# Side-chain substitutions in an antibody Fv against a bacterial HxlR-family regulator

The target, an HxlR-family transcriptional regulator: MATQQKSLCPINLALEVFGDRWSLLIVRDMMFAGKRHFREFLQSEEGISSNILTERLGKLVECGVLGKTDDPTHKQKAIYSLTPMGIDLLPVVTQIGIWGRKHTAATKASGAPAAALEKGGPPLQKKMRASLRKAHLGRADTA

The starting heavy and light variable domains: VH: QVQLQQSGAELVKPGASVKLSCKASGYTFTNHSMYWVKQRPGQGLEWIGEILPRSGLTNFNEKFKSKATLTVDKSSSTAYMQLSSLTSEDSAVYYCTRSRYSQYWGQGTLVTVSA VL: DIQMTQSPASLSVSVGETVTITCRASENIFLNVAWYQQKQGKSPQLLVYAAIILNDGVPSRFSGSGSGTQYSLKINSLQSEDFGSYYCQHHLGSRVTFGGGTKLEIK

A model of the two together, with the target as the first chain:
């Protein structure tokens, strides 16, 4: 029996990283809601279960989208950070949000970050990227 | 058609408890968190906390964590806030509002704590 | 906790003037700012959300701006119906704070 070759299409390879129900929602919450801890991610209106959240955070760390460190103020609570690879998902999450606002029954509140980045254009998007770099990598973006 | 209808004004004695209600209509109740906000006469707005109706999970402003208890009844699409051990500092208008960035607010419930 | 410092606390201005109200957060809040108007005896009404997006039905003389830790609400060509109280609000993770408010009075 011939074996199936894995598609090397970059869209397919990207979907293997974040093409599930939850991975980009976690990234969205980190980028737009400033979420960093497990209990914060559980508070999504989409209602992710703790078992699924555990598995998805582990996958995203393993893939290099997220980093995980101990919270120095709460020894039992890890802090999750976007890596540079993770921060590069900002345009992806933004465009998914823009598409969703246009073609689905999205509410104004839930679509607001994407709408703001669309309206503010490249100058605001650059500031948002710099803010994410400072918050997650510990540095200011100094061109 | 989204409406948040709050229960009527309350006149209560110090040390008592009161339970306020906020009935939601015109949307899927479990798809949005419910916020509660306090406003004393002539004062600004204070966020009390939120409840996620699907899970029952709550988040509180630390100031109100021991004062307020948030619950929901999914079958009646109603959110509740119980205020305990009332003092004159608890005399205020209390609003419910649907999630962050909400254009939908209840009309407010006046609570007056008087001996 | 995130501190929100709103200024000024009150302002007396004439119809036709331009007003700017500011909110400064103690840390980056990533555009998670709303602005509300409240008339006496009424519920707050949303003016701006996500820092810069004007809510439907709000006159174009209102605008929001800012990023990072500093955000502003601007009212161009003030009208008599614009008096009242204004509040900024942030929502970041599970943290929510209102600014102290600005009373806008018509001179």
């Amino acid at each position: 029996m011939a074996t199936q070759q894995k598609s090397l299409c970059p869209i397919n390879l990207a979907l293997e990283v974040f093409g599930d129900r939850w991975s980009l929602l976690i990234v969205r919450d980190m980028m737009f809601a400033g979420k960093r801890h497990f209990r914060e991610f559980l508070q999504s209106e989409e209602g992710i279960s703790s078992n699924i959240l555990t598995e998805r955070l582990g996958k995203l760390v393993e893939c290099g989208v997220l980093g995980k460190t101990d919270d120095p103020t709460h020894k039992q609570k890890a802090i999750y950070s976007l890596t540079p690879m993770g921060i590069d998902l900002l345009p992806v999450v933004t465009q998914i949000g823009i598409w969703g606002r246009k073609h689905t029954a999205a509410t104004k509140a839930s679509g607001a970050p994407a709408a703001a980045l669309e309206k503010g254009g490249p100058p605001l998007q650059k500031k948002m990227r710099a803010s994410l770099r400072k918050a997650h990598l510990g540095r200011a973006d100094t061109a | 058609q989204v409406q948040l209808q709050q229960s009527g004004a309350e006149l209560v004695k110090p040390g008592a408890s009161v339970k306020l209600s906020c009935k939601a209509s015109g949307y899927t109740f479990t798809n949005h968190s419910m916020y509660w906000v306090k406003q004393r006469p002539g004062q600004g707005l204070e966020w009390i906390g939120e409840i996620l109706p699907r899970s029952g999970l709550t988040n509180f402003n630390e100031k109100f964590k021991s004062k307020a208890t948030l619950t929901v009844d999914k079958s009646s699409s109603t959110a509740y806030m119980q205020l305990s051990s009332l003092t004159s500092e608890d005399s205020a208008v209390y609003y419910c509002t649907r999630s962050r960035y909400s254009q939908y607010w209840g009309q407010g419930t006046l609570v007056t704590v008087s001996a | 906790d995130i501190q929100m410092t709103q200024s000024p606390a009150s302002l007396s201005v004439s119809v036709g003037e331009t007003v700017t109200i500011t909110c400064r957060a103690s840390e980056n809040i990533f555009l998670n700012v709303a602005w509300y108007q409240q008339k006496q005896g009424k519920s707050p009404q949303l003016l701006v959300y996500a820092a810069i997006i004007l809510n439907d039905g709000v006159p174009s003389r209102f605008s929001g701006s800012g990023s990072g830790t500093q955000y502003s609400l601007k009212i161009n060509s003030l009208q008599s119906e614009d008096f009242g109280s204004y509040y900024c609000q942030h929502h970041l993770g599970s943290r929510v704070t209102f600014g102290g408010g600005t009373k806008l009075e018509i001179k």

The site had two parts. The first included helical residues from Met31 to Gln43 and the loops at Gly34–Lys35 and Ser44–Gly47, and was met mainly by the heavy chain and CDR-L3. The second comprised helical residues between Lys108 and Ala135, met mainly by CDR-L1 and CDR-L2.

All structures and binding outcomes were computed, and none was measured experimentally. The prefixes H: and L: mark the binder's heavy and light chains, while unprefixed residues belong to the target. Numbering is sequential along each chain. Each design was made from, and compared with, the best so far, called the parent sequence.

## 1. H:S33K

H:Ser33, in CDR-H1, hydrogen-bonded to Glu45 through its backbone. Following H:S33K, predicted binding was essentially unaltered. Lysine kept that bond, lay against Gln43 and Glu45, and bonded to the Gln43 backbone. The cost of ordering a long, flexible side chain may have offset these contacts. The parent sequence was retained.

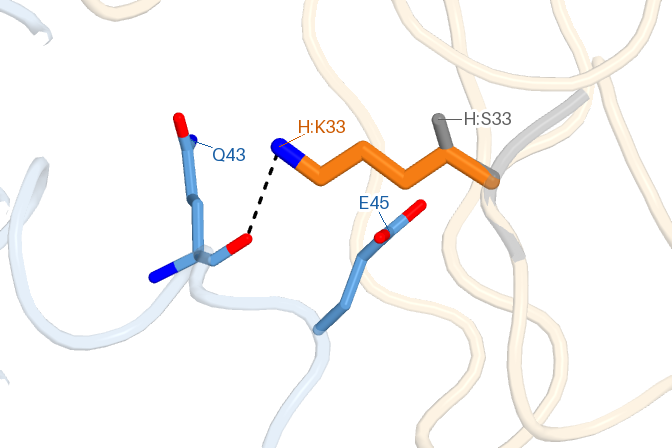
H:S33K beside Gln43 and Glu45, with the old side chain in gray, the new in orange and target residues in blue. Each close-up shows one of several predicted models, with close polar atoms joined by dashes; a bond that most other predictions lack is treated as absent in the text.

## 2. H:S99H, L:Y49W and L:L92P

H:Ser99 in CDR-H3 grazed Glu45, framework residue L:Tyr49 rested on Lys108 and Ala112, and L:Leu92 in CDR-L3 covered Ala33 and Gly34. With these substitutions, predicted affinity decreased. The binder could not be placed reliably, so the new contacts were unknown. Larger rings might have crowded the interface, or proline distorted its loop.

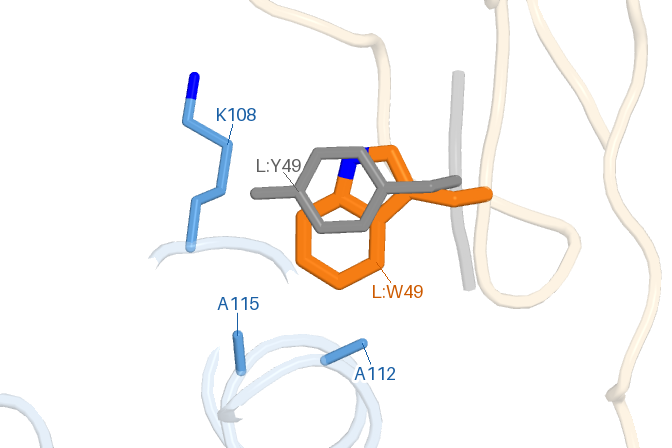
L:Y49W with Lys108, Ala112 and Ala115.

## 3. L:S94R

L:Ser94, in CDR-L3, hydrogen-bonded to Gln43. The computed binding outcome for L:S94R, relative to the parent sequence, was a loss. Arginine only brushed Gln43 and formed no salt bridge with nearby Glu40, suggesting that it was too long for this position.

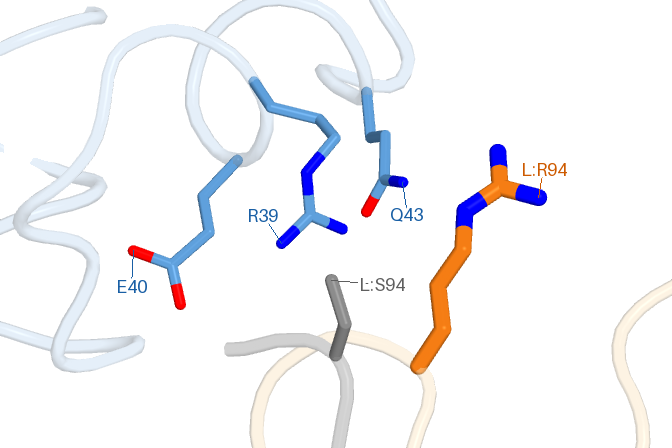
L:S94R with Arg39, Glu40 and Gln43.

## 4. H:S33N

H:Ser33 still offered only its backbone bond to Glu45. In the H:S33N variant, predicted recognition of the target was improved. Asparagine kept that bond and hydrogen-bonded to both the backbone and the side chain of Gln43. A short amide can donate and accept hydrogen bonds, which probably suited the glutamine better than serine or lysine did. H:His32 also engaged Glu45 and H:Glu50 settled against Gln43, although contacts with Ala33 and Ala109 were lost. This design became the parent sequence.

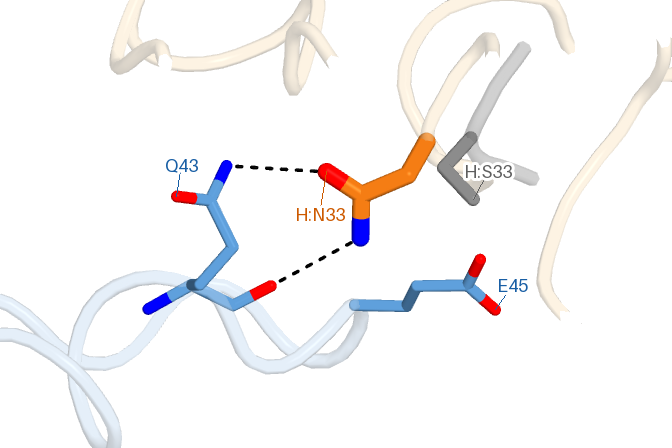
H:S33N with Gln43 and Glu45.

## 5. H:N33F, H:Q103G and L:N55A

H:Asn33 bonded to Gln43 and Glu45, whereas H:Gln103 and L:Asn55 had no persistent target contact. When these substitutions were examined together, predicted binding was greatly diminished. Phenylalanine leaned on Glu45 without any of the asparagine's hydrogen bonds, and the other new residues remained off the target. The lost polar contacts were the likeliest cause, though indirect effects on the loops could not be excluded.

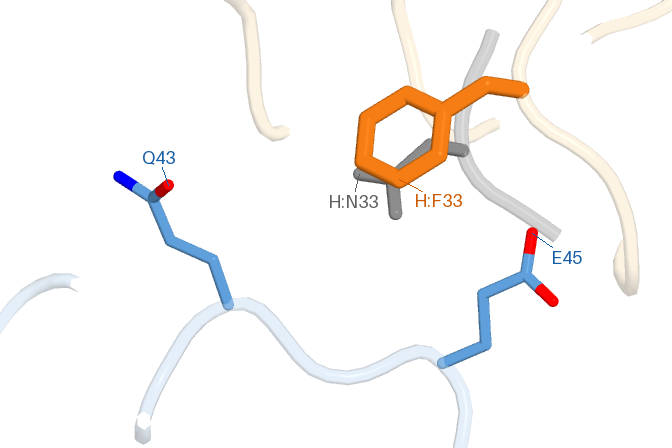
H:N33F with Gln43 and Glu45.

## 6. H:R54K and L:I53L

H:Arg54 in CDR-H2 now only skimmed Glu45, Glu46 and Gly47, while L:Ile53 in CDR-L2 lay against Ala115, Ala116 and Lys119. The substitutions rendered the binder more potent in the prediction. Lysine hydrogen-bonded to the Glu45 backbone, and leucine extended the nonpolar contact to Ala112. Alanines leave a shallow helical surface, which leucine, branching farther from the backbone, may have covered better. Either change could have been responsible, and both were carried forward.

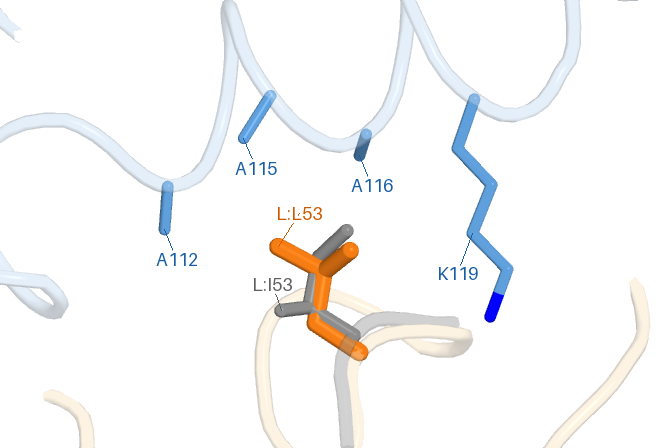
L:I53L with Ala112, Ala115, Ala116 and Lys119.

## 7. L:I52T, L:L53I and L:L92K

L:Ile52 rested on Ala116 and Lys119, bonding to the latter through its backbone. L:Leu53 spanned Ala112 to Lys119, and L:Leu92 touched Gly34. Following these substitutions, predicted binding was sharply reduced. Threonine kept only the backbone bond, isoleucine missed Ala112 and Lys119, and lysine hardly reached Ala33 and Gly34. Nonpolar contact thinned at every changed position, plausibly explaining the combined loss.

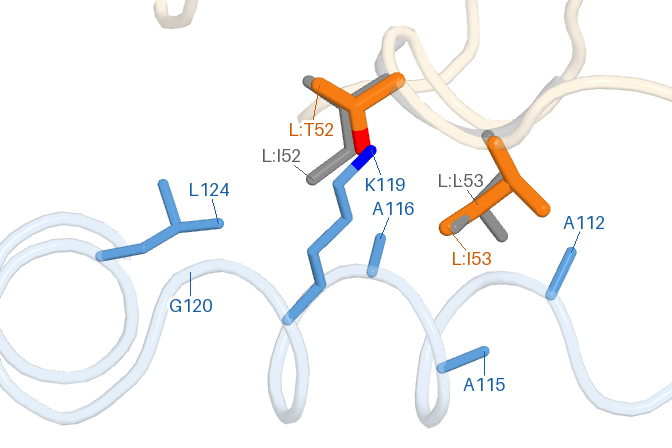
L:L53I and L:I52T with Ala112, Ala115, Ala116 and Lys119.

## 8. H:E50L and L:I52Q

H:Glu50 in CDR-H2 lay against Gln43, and L:Ile52 against Ala116 and Lys119. With this pair, expected affinity decreased steeply. Leucine made little contact with Gln43, and the bonds from H:Asn33 to the Gln43 side chain and from H:Lys54 to Glu45 disappeared. Glutamine bonded to the Ala116 backbone but gave up the isoleucine's packing. Either the disturbed polar network or the lost nonpolar cover could have been costly.

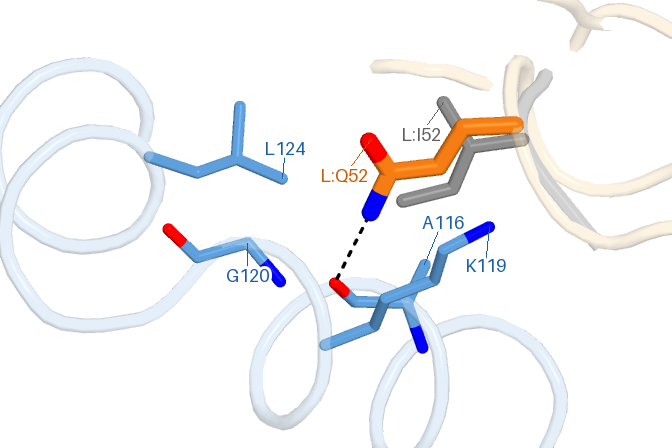
L:I52Q with Ala116, Lys119, Gly120 and Leu124.

## 9. L:S94N

In this parent sequence, L:Ser94 hydrogen-bonded to Glu40 through both side chain and backbone. The predicted binding outcome for L:S94N was a loss. Asparagine touched Glu40 and Gln43 without bonding to either, and H:Asn33 and H:Glu50 lost their hold on Gln43. As with arginine, a larger side chain apparently fitted less well than serine.

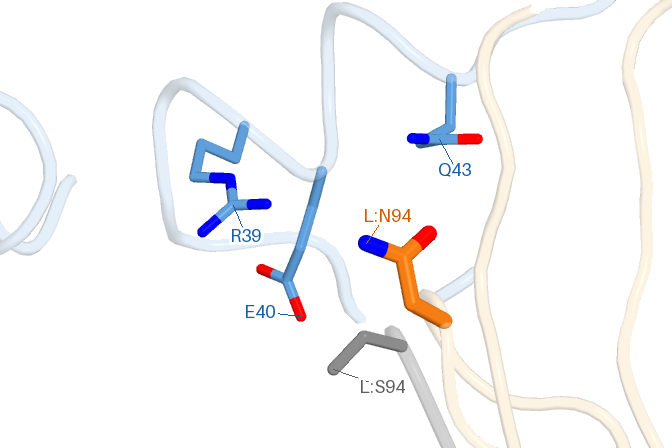
L:S94N with Arg39, Glu40 and Gln43.

## 10. H:N31K, H:N33F and L:G93S

H:Asn31 grazed Glu45, H:Asn33 bonded to Gln43 and Glu45, and L:Gly93 made a backbone-to-backbone hydrogen bond with Ala33. In this variant, modelled recognition was poorer than in the parent sequence. Serine preserved the Ala33 bond, but lysine found no lasting partner and phenylalanine scarcely met Glu45. Suspicion again fell on removing H:Asn33, although that change was not isolated.

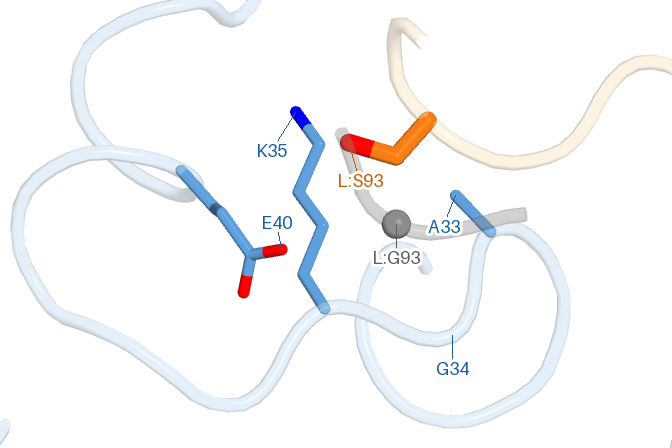
L:G93S with Ala33, Gly34, Lys35 and Glu40.

## 11. H:N31E, H:N59T and H:R100I

These residues made only glancing contacts: H:Asn31 with Glu45, H:Asn59 with Gln43, and H:Arg100 with Ala33 and Ala109. When the substitutions were examined, predicted binding was strongly diminished. Threonine gained a hydrogen bond to Gln43, but H:Asn33 lost its bond to that side chain and H:Glu50 its contact. Isoleucine stayed clear of the target, and glutamate remained at the edge of Glu45, where like charges may have repelled.

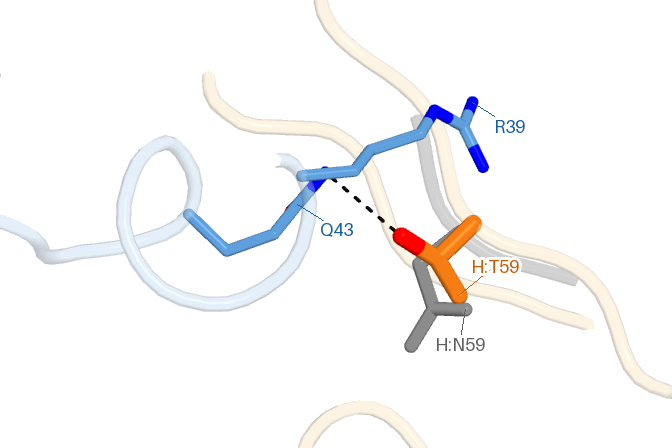
H:N59T with Arg39 and Gln43.

## 12. H:S99G, L:I52L and L:L92F

H:Ser99 now hydrogen-bonded to Glu45, L:Ile52 rested on Ala116 and Lys119, and L:Leu92 touched Gly34. The substitutions rendered the binder more potent by prediction. Glycine gave up the Glu45 bond, and leucine kept the Ala116 contact and the backbone bond to Lys119. Phenylalanine covered both Ala33 and Gly34, whose small size may have let a flat ring lie close. Glycine might also have eased the conformation of CDR-H3. All three substitutions entered the parent sequence.

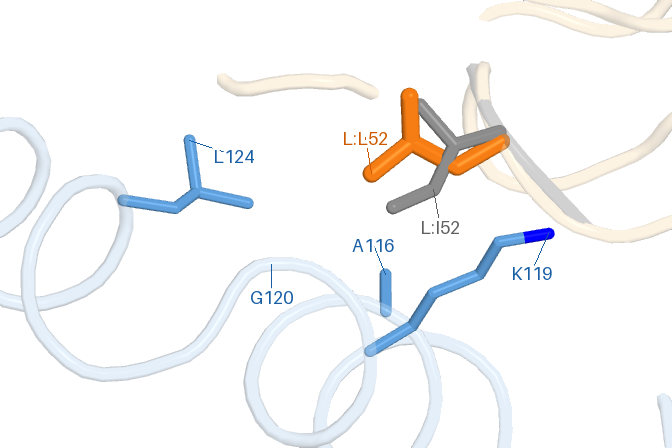
L:I52L with Ala116, Lys119, Gly120 and Leu124.

## 13. H:N59H, H:R100K and L:L52Y

H:Asn59 lightly touched Arg39 and Gln43, H:Arg100 skimmed Ala33 and Ala109, and L:Leu52 rested on Ala116. Following these substitutions, computed binding was greatly reduced. Histidine pressed against Gln43, while H:Asn33, H:Glu50 and H:Leu57 each lost an interaction with it. Lysine stayed peripheral, and tyrosine kept only the backbone bond to Lys119. Either new ring may have been too bulky.

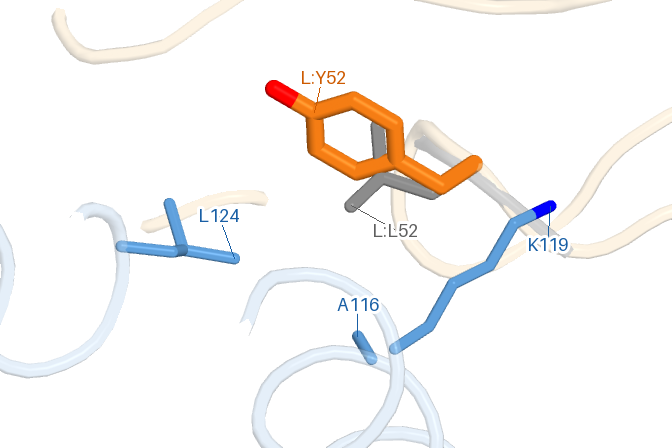
L:L52Y with Ala116, Lys119 and Leu124.

## 14. L:L52I

L:Leu52 lay on Ala116 and bonded through its backbone to Lys119. With L:L52I, predicted affinity stayed about the same. Isoleucine kept these contacts and restored packing against Lys119. The two isomers seemed interchangeable, so the gain in design 12 probably came from H:S99G, L:L92F or both. Leucine was retained.

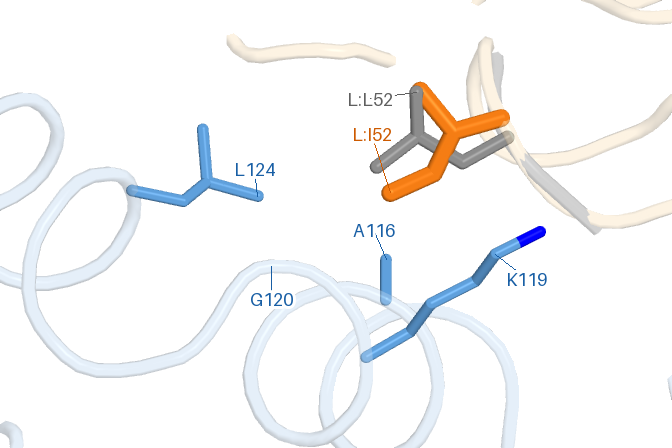
L:L52I with Ala116, Lys119, Gly120 and Leu124.

## 15. H:N33D, L:F92V and L:G93D

H:Asn33 bonded to Gln43 and Glu45, L:Phe92 covered Ala33 and Gly34, and L:Gly93 bonded to the Ala33 backbone. The predicted binding outcome was a large loss, and the binder shifted on the target. L:Asp93 traded the backbone bond for a salt bridge with Lys35, valine reached only Ala33, and H:Asp33 made no stable contact. Aspartate lacks the amide's hydrogen-bond donor and may have been repelled by Glu45, though its share of the loss was unknown.

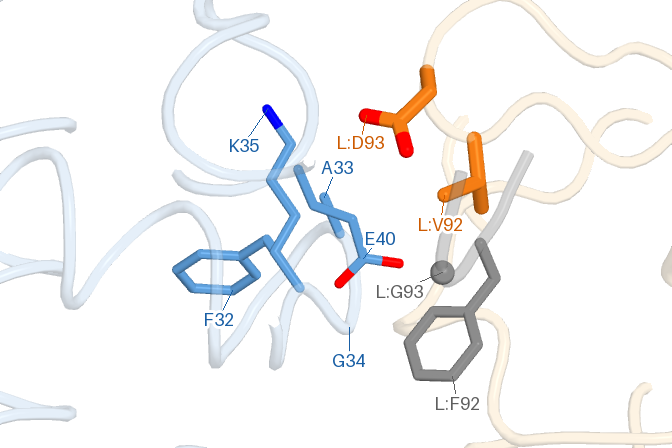
L:F92V and L:G93D with Ala33, Gly34, Lys35 and Glu40.

## The resulting binder

Design 12 was the best overall, with a confidently modelled interface and predicted binding far better than at the start. It carried H:S33N, H:R54K, H:S99G, L:I52L, L:I53L and L:L92F.

Its sequence: VH: QVQLQQSGAELVKPGASVKLSCKASGYTFTNHNMYWVKQRPGQGLEWIGEILPKSGLTNFNEKFKSKATLTVDKSSSTAYMQLSSLTSEDSAVYYCTRGRYSQYWGQGTLVTVSA VL: DIQMTQSPASLSVSVGETVTITCRASENIFLNVAWYQQKQGKSPQLLVYAALLLNDGVPSRFSGSGSGTQYSLKINSLQSEDFGSYYCQHHFGSRVTFGGGTKLEIK

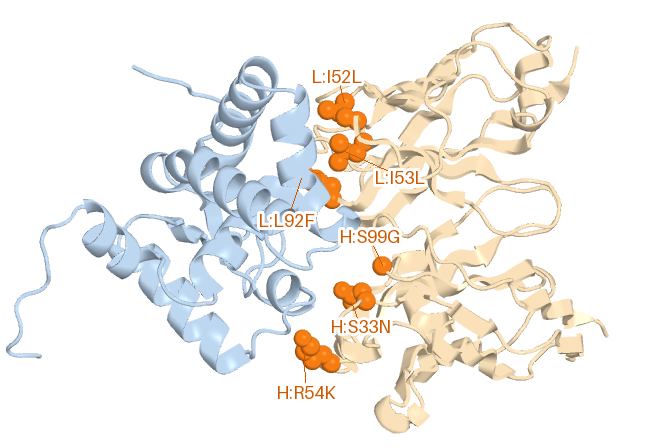
The final complex, with the target pale blue, the binder pale orange and side chains that differ from the start as orange spheres.

## What the target asked of a binder

Around Gln43 and Glu45, the predictions favored a fitted polar network centered on H:Asn33, the only substitution to help when made alone. H:Glu50, H:Lys54 and H:Leu57 surrounded it, and small L:Ser94 outperformed arginine and asparagine nearby.

Elsewhere they favored nonpolar cover: leucine or isoleucine at L:52 and, less certainly, leucine at L:53 over the alanine-rich helix and phenylalanine at L:92 over Ala33 and Gly34. The best design also kept L:Tyr49 and L:Asp56 at Lys108, L:Phe30 against Met128 and Leu132, and the backbone bond from L:Gly93 to Ala33, though their individual contributions were not tested.

On evidence mostly from combined substitutions, the predictions argued against aromatic or acidic residues at H:33, polar or aromatic ones at L:52, and proline, lysine or valine at L:92. Above all, they disfavored changes that loosened the contacts around Gln43, even when a new hydrogen bond or salt bridge appeared in exchange.